# Nanobody design against a DUF1292 domain-containing protein

The target was a DUF1292 domain-containing protein from Paenibacillaceae.

Target sequence: MILLVEILEASMVYSKEDGHVGKVAFAVENHKQPYEIMLFSKKGKEWSYSLNFLNEPGGEEDIEAVEELLEDDDIYDQLIEAAKSKLQKEA

Starting nanobody, numbered sequentially: EVQLVESGGGLVQPGGSLTLSCAASGSLSDFIFPAWYRQAPGKKRELVAGIVSESYKDYADSVKGRFTISRDNAKNSVYLQMNSLRAEDTAVYYCAVLRPGERGSDHWGQGTLVTVSS

This is the structural model for those sequences.
Amino acid sequence: MILLVEILEASMVYSKEDGHVGKVAFAVENHKQPYEIMLFSKKGKEWSYSLNFLNEPGGEEDIEAVEELLEDDDIYDQLIEAAKSKLQKEA
Amino acid sequence: EVQLVESGGGLVQPGGSLTLSCAASGSLSDFIFPAWYRQAPGKKRELVAGIVSESYKDYADSVKGRFTISRDNAKNSVYLQMNSLRAEDTAVYYCAVLRPGERGSDHWGQGTLVTVSS
Repeated sequence: MILLVEILEASMVYSKEDGHVGKVAFAVENHKQPYEIMLFSKKGKEWSYSLNFLNEPGGEEDIEAVEELLEDDDIYDQLIEAAKSKLQKEA
Repeated sequence: EVQLVESGGGLVQPGGSLTLSCAASGSLSDFIFPAWYRQAPGKKRELVAGIVSESYKDYADSVKGRFTISRDNAKNSVYLQMNSLRAEDTAVYYCAVLRPGERGSDHWGQGTLVTVSS
């Protein structure tokens, strides 16, 4: 329950072909610009991600710092659950 | 292990077109979210386009309507069709893929240079 990360926007879609595809825009405490993480999981159990700056590219060290934060399961799961809470399924 | 090789870059005038290709040495169907990134001089890499399937493609706002990403798993290739090129599109373009279930960064190619100049 550390408030290092602030969720700005979240979404997720699911289809049989693509599995789960999520996006979360978030801010990190003491960082100057926000980030966007894309989240991928076929069955919702194992997740892969692509981490980028949300808008303007920043420093590589900022991306690396956030990747280190995502090794914390509480932070990683917070982002995953934010996206899952917005899930819209396609029939 | 997969290796990615980009090609198709070059010098082109504003308003021109180029097609970038990314050839994978392994099976592209084993990877998710093939994507193109670019890095302009003095800037960090940014996502340009990514594809999960024909029904799910993601584009940077700056390239929407001008660039189209596609993949051909039978040819182990990812493509970026770039139309209506502008000077601000000048960058080294990189192909990247994600491994399923991995936390963290994935494989990148060595890049191909696109220069848009009159």

All structures and effects on binding were computed rather than measured, and reflect how a structure prediction model judged the interface.

## Arg103Asp

Arg103, in the binder's CDR3, lay against target Tyr49 and Tyr76, hydrogen-bonded to the backbone of Leu70 and Glu71, and formed a salt bridge with Asp73. With aspartate there, predicted binding was about the same, so the starting sequence remained the working design.

Asp103 kept only the Tyr49 contact, and CDR3 lost backbone hydrogen bonds to target Ser48. A new hydrogen bond from binder Tyr37 to target Asn52 may have partly compensated.

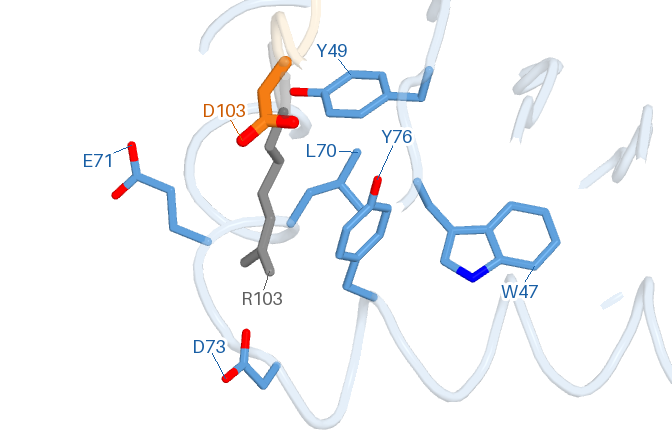
Arg103Asp, with the old side chain in gray, the new one in orange, and target residues including Tyr49, Asp73 and Tyr76 in blue. Each close-up shows one of several predicted models, with close polar atoms joined by dashes; the description keeps to bonds found in a majority of the models.

## Phe33Tyr

In CDR1, Phe33 rested on the target's strand residues Met38, Phe40 and Ser50. The tyrosine candidate came out ahead in the prediction and became the working design.

The ring kept the same partners. Elsewhere, binder Tyr37 gained a hydrogen bond to target Asn52 and binder Tyr56 reached target Lys23, while binder Val52 left Phe40. The benefit may have come from a small resettling of the interface.

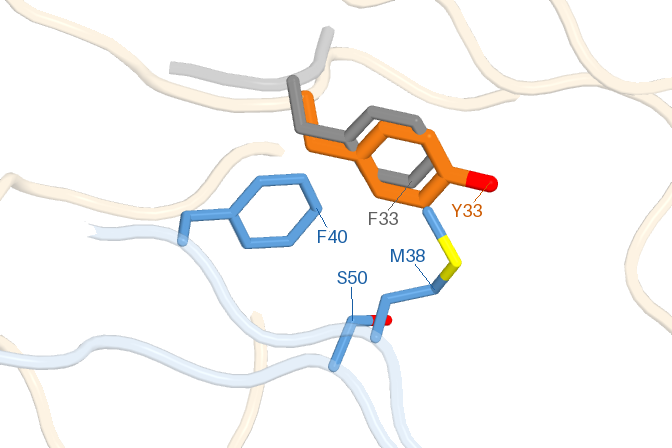
Phe33Tyr beside target Met38, Phe40 and Ser50.

## Val52Phe

Val52 in CDR2 touched target Asp18 and Val21. Phenylalanine was predicted to bind far worse and was not kept. Its ring met target Phe40 instead of valine's partners, suggesting that it was too large for the original space.

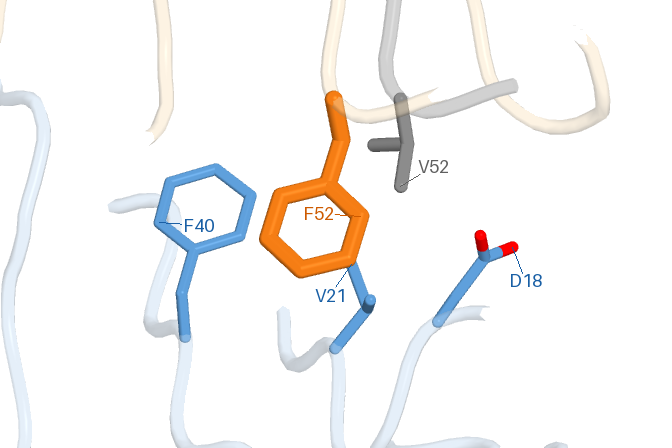
Val52Phe with target Asp18, Val21 and Phe40.

## Asp58Asn/Ser105Ile

Asp58 in CDR2 formed a salt bridge with target Lys23, while Ser105 in CDR3 only grazed target Glu67. Predicted binding was stronger with both replaced, and the pair was carried forward.

Asn58 held Lys23 through a hydrogen bond, and Ile105 contacted target Ser50, which lost its hydrogen bond to binder Tyr37. Binder Glu102 and Gly104 now paired their backbones with that of target Tyr49. Closer pairing along this strand was a plausible benefit, though this candidate alone could not separate the replacements.

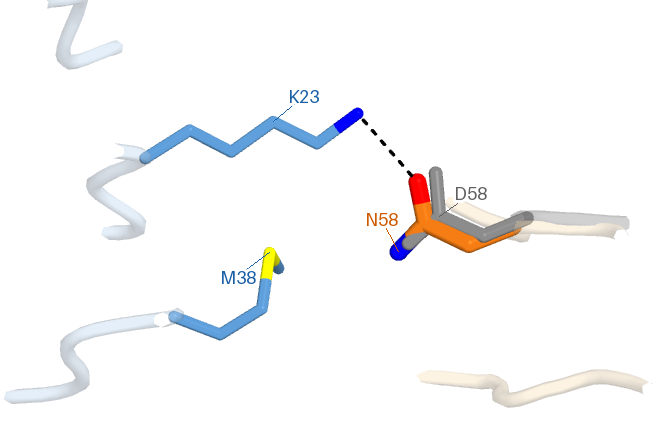
Asp58Asn near target Lys23 and Met38.

## Val52Glu/Ile105Val

This candidate changed CDR2's Val52, which touched target Asp18 and Val21, and CDR3's Ile105, which touched target Ser50. It fell far behind in the prediction and was dropped.

No reliable binding arrangement emerged. Glutamate beside Asp18 could have caused charge repulsion, but the shorter side chain at 105 may also have contributed.

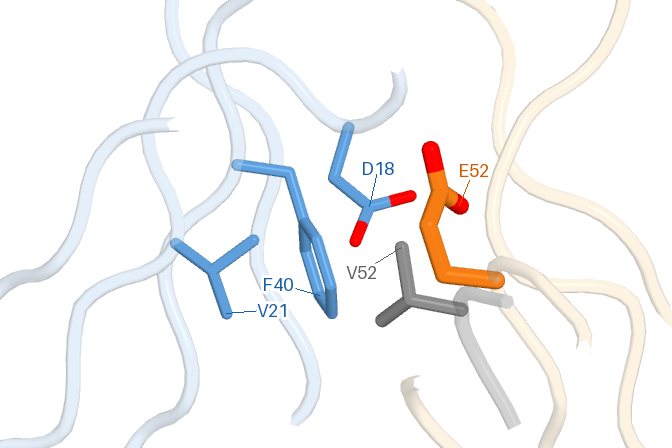
Val52Glu with target Asp18, Val21 and Phe40.

## Pro34Met/Glu102Gly

Pro34 in CDR1 had no consistent target contact, and Glu102 in CDR3 hydrogen-bonded through its backbone to target Ser48 and Tyr49. The double replacement was predicted to bind better and became the working design.

Met34 found no steady partner, Gly102 kept the backbone bonds, and a few contacts disappeared, including that of binder Asn58 with target Lys23. The contacts did not explain the gain. Removing a negative charge near an acidic target, or easing loop geometry, might have helped.

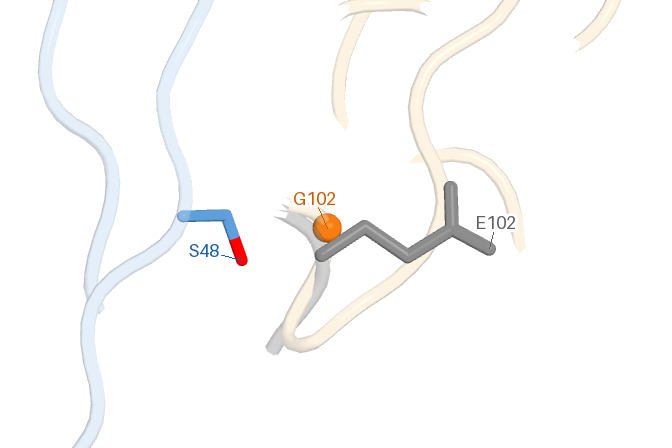
Glu102Gly next to target Ser48.

## Ile32Leu

Ile32 in CDR1 leaned against target Phe40. Leucine left predicted binding essentially unchanged and was not adopted. It only brushed target Phe40 and Ser48, so close packing here seemed to matter little.

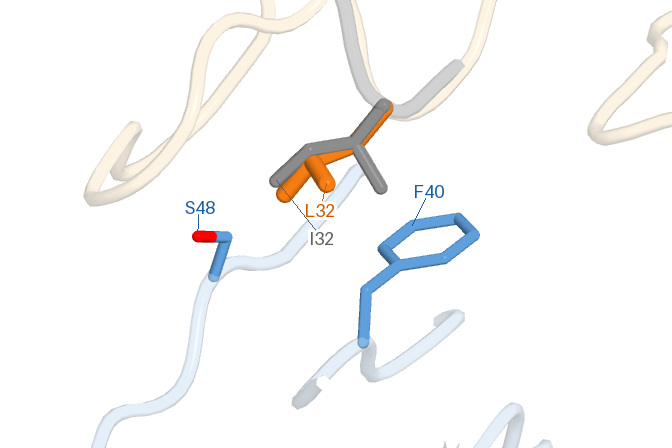
Ile32Leu with target Phe40 and Ser48.

## Arg103Tyr

By now, binder Arg103 formed salt bridges with target Glu71 and Asp73 while lying against Tyr49 and Tyr76. Predicted binding was weaker with tyrosine, so arginine stayed.

Tyr103 retained only Tyr49, and losing the salt bridges was a likely cost. Since aspartate had been tolerated in the starting design, arginine's value apparently depended on the surrounding loop, which had since changed.

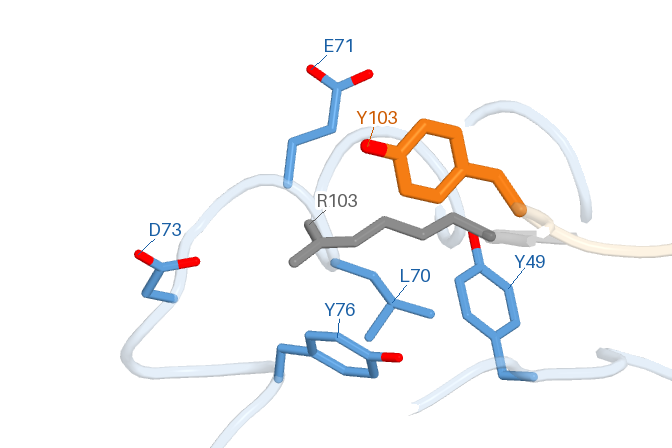
Arg103Tyr among target Tyr49, Glu71, Asp73 and Tyr76.

## Leu98Ser/Arg103Val

In CDR3, Leu98 contacted target Phe40, Ser48 and Tyr49, while Arg103 linked Tyr49 to the target's helical Glu71, Asp73 and Tyr76. Replacing both made predicted binding far weaker, and the working design stood.

The model could not place this nanobody with confidence. Removing hydrophobic bulk and a positive charge together probably deprived CDR3 of support, in unknown shares.

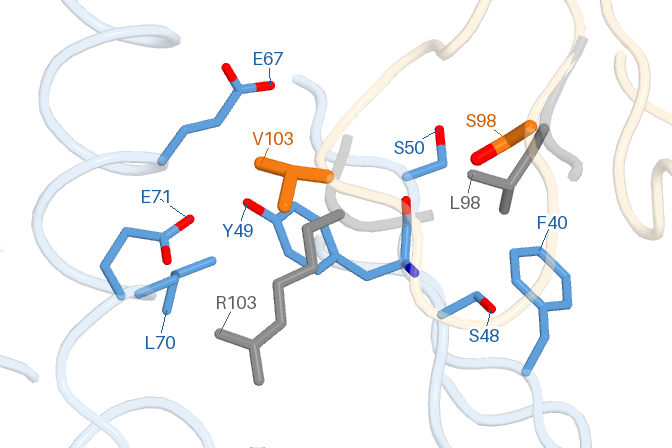
Leu98Ser/Arg103Val laid onto the earlier design's pose, with target residues including Phe40, Ser48, Tyr49 and Glu71.

## Ile105Ser

Binder Ile105 now made only glancing contact with target Tyr49 and Ser50. Restoring the original serine put the candidate behind in the prediction, and isoleucine was retained.

Ser105 had no steady partner, and binder Gly102 lost its backbone bond to Tyr49. This suggested that isoleucine helped hold the loop against the strand and had contributed to the earlier Asp58Asn/Ser105Ile gain.

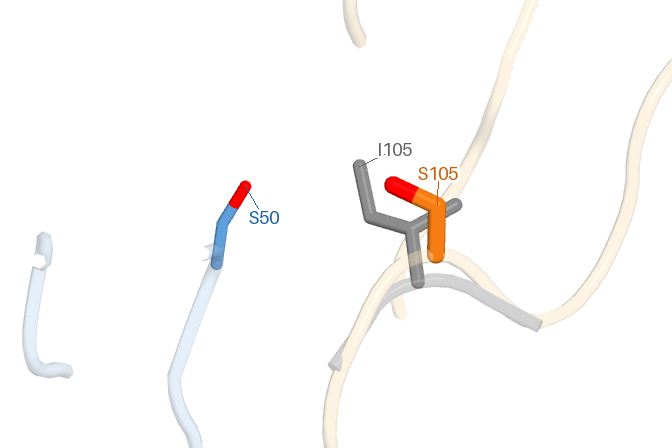
Ile105Ser beside target Ser50.

## Tyr33Leu/Ile105Thr

Tyr33 in CDR1 covered target Met38, Phe40 and Ser50, and Ile105 in CDR3 skimmed target Tyr49 and Ser50. With leucine and threonine in their places, the nanobody was predicted to bind far worse, and neither was kept.

The complex was too uncertain for contacts to be read. Loss of the aromatic ring, a more polar residue at 105, or both could have been responsible.

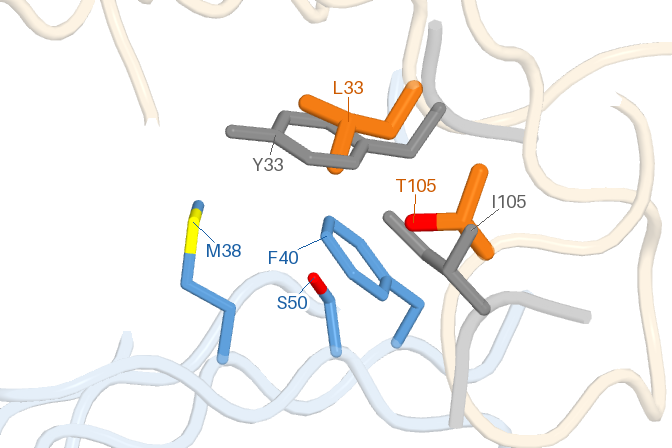
Tyr33Leu/Ile105Thr with target Met38, Phe40 and Ser50.

## Ser53Arg/Gly101Asn

Ser53 in CDR2 touched target Glu17 and hydrogen-bonded to Asp18, while Gly101 in CDR3 made a backbone hydrogen bond to target Ser48. The candidate came out behind in the prediction and was set aside.

Asn101 kept the backbone bond and added a hydrogen bond to target Glu46. Arg53 lost serine's contacts and sat near the target's positively charged Lys42, making it the likelier cause, although it was not tested alone.

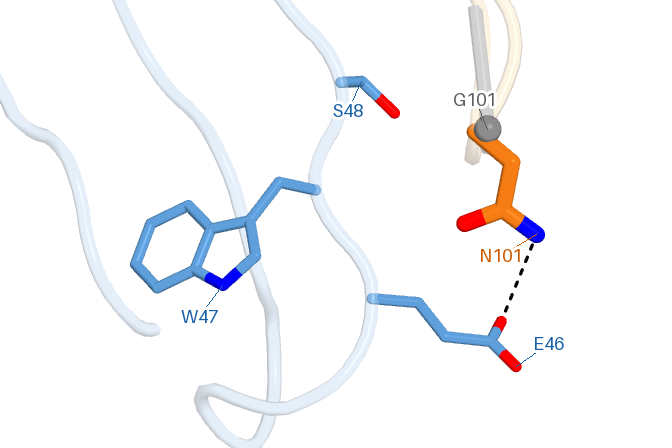
Gly101Asn alongside target Glu46, Trp47 and Ser48.

## Leu28Met/Arg99Glu

Leu28 in CDR1 had no persistent target contact, and Arg99 in CDR3 scarcely reached target Ser48. Predicted binding strengthened with these replacements, and both entered the working design.

The contacts were unchanged and offered no explanation. An effect on loop conformation or longer-range electrostatics was possible.

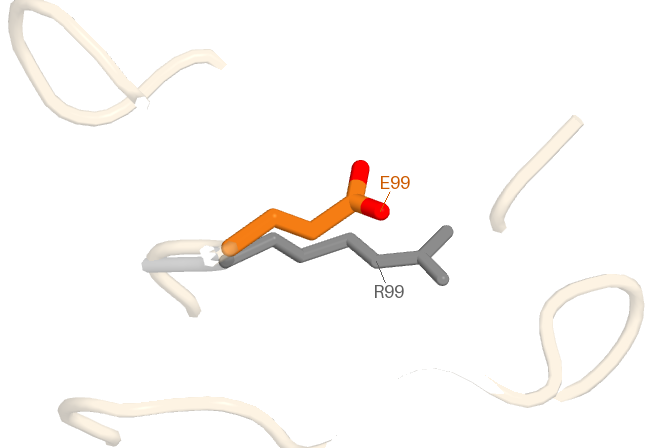
Arg99Glu, with no target residue close enough to be drawn.

## Met28Leu/Ile32Val

Within CDR1, Met28 lacked a steady partner and Ile32 touched target Phe40. This candidate came out about level in the prediction, leaving the working design as it was.

Leu28 made no stable contact, and Val32 still reached Phe40. The result hinted that Glu99 mattered more than Met28 in the preceding gain, but the accompanying replacement at 32 left that uncertain.

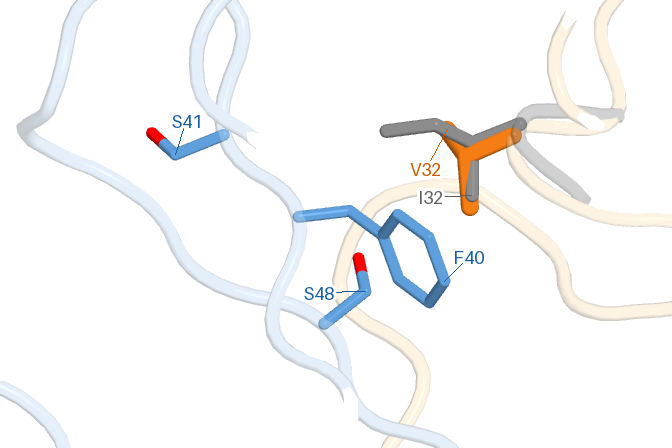
Ile32Val near target Phe40, Ser41 and Ser48.

## Leu98Tyr

Binder Leu98 nestled against target Phe40, Ser48 and Tyr49. Predicted binding was far weaker with tyrosine, so leucine remained.

Tyr98 contacted target Ser50 instead, and binder Gly101 and Gly102 lost their backbone hydrogen bonds to the strand. The larger ring probably displaced CDR3.

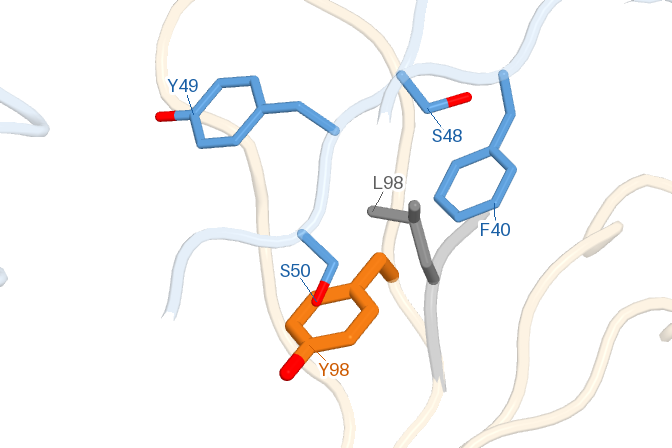
Leu98Tyr with target Phe40, Ser48, Tyr49 and Ser50.

## Gly101Arg

Gly101 in CDR3 held target Ser48 through a backbone hydrogen bond. Arginine made no clear difference to predicted binding and was not carried forward.

Arg101 formed a salt bridge with target Glu46, but both it and binder Gly102 lost their backbone bonds to Ser48. The gain and losses may have cancelled.

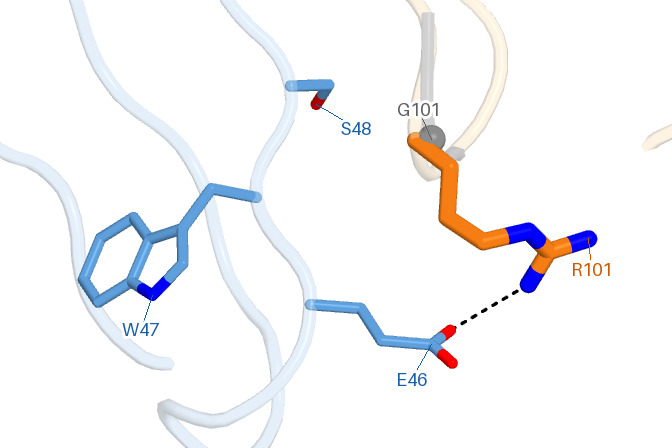
Gly101Arg beside target Glu46, Trp47 and Ser48.

## Pro100Tyr/Arg103Trp

In CDR3, Pro100 lightly touched target Glu46 and Ser48, while Arg103 engaged target Tyr49, Tyr76, Glu71 and Asp73. The aromatic pair was predicted to bind worse and was discarded.

Tyr100 only grazed target Lys42 and Ser48. Trp103 kept both tyrosine contacts without the salt bridges, and binder Leu98 slipped from Ser48 and Tyr49. This fitted a role for charge at 103, though losing proline could also have altered the loop.

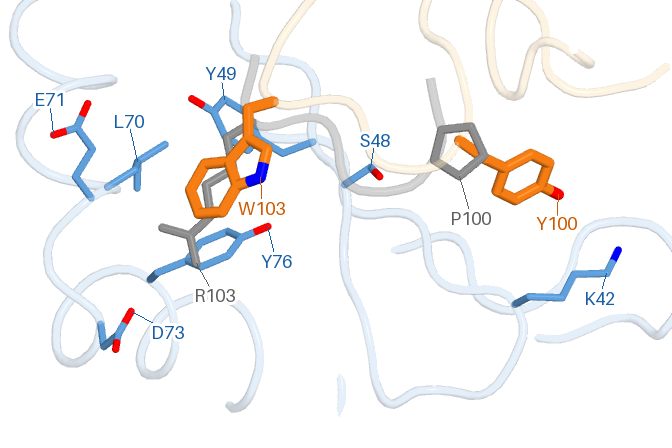
Pro100Tyr/Arg103Trp with target residues including Lys42, Ser48, Tyr49, Asp73 and Tyr76.

## The final design and what the target favored

The best design carried Leu28Met/Phe33Tyr/Pro34Met/Asp58Asn/Arg99Glu/Glu102Gly/Ser105Ile. It was predicted to bind far better than the starting nanobody, with a confidently modelled interface.

Final sequence: EVQLVESGGGLVQPGGSLTLSCAASGSMSDFIYMAWYRQAPGKKRELVAGIVSESYKNYADSVKGRFTISRDNAKNSVYLQMNSLRAEDTAVYYCAVLEPGGRGIDHWGQGTLVTVSS

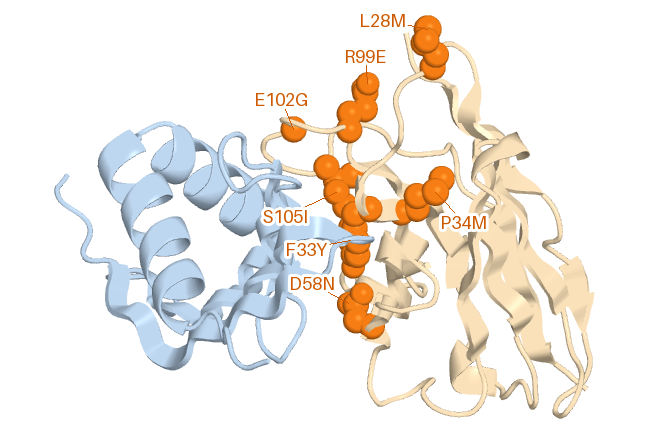
The final complex, with the target in pale blue, the binder in pale orange, and side chains that differ from the start as orange spheres.

The predictions favored covering the target's Met38 and Phe40 surface with an aromatic residue at binder position 33, preferably tyrosine, and leucine at 98. Position 32 tolerated similar aliphatic residues. CDR3 fared best with its backbone hydrogen-bonded along target Ser48 and Tyr49, with glycines at 101, 102 and 104, isoleucine at 105, and Arg103 reaching target Glu71 and Asp73.

In CDR2, the favored residues were a compact valine at 52 and a small hydrogen-bonding serine at 53, both beside target Asp18. Binder Tyr56 covered target Val13, Val21 and Met38. Framework Tyr37 and Leu47 met target Asn52, and framework residues 44 to 46 met the target's Pro57 to Glu60 stretch. Neither Tyr56 nor these framework positions were varied.

The predictions argued against large rings at 52 or 98, serine at 105, and uncharged replacements at 103 in the remodelled loop. Glutamate at 52, arginine at 53, leucine at 33 and serine at 98 were also suspect, though each was tried only in a pair. A new side-chain contact brought no predicted advantage when CDR3 gave up backbone hydrogen bonds in exchange.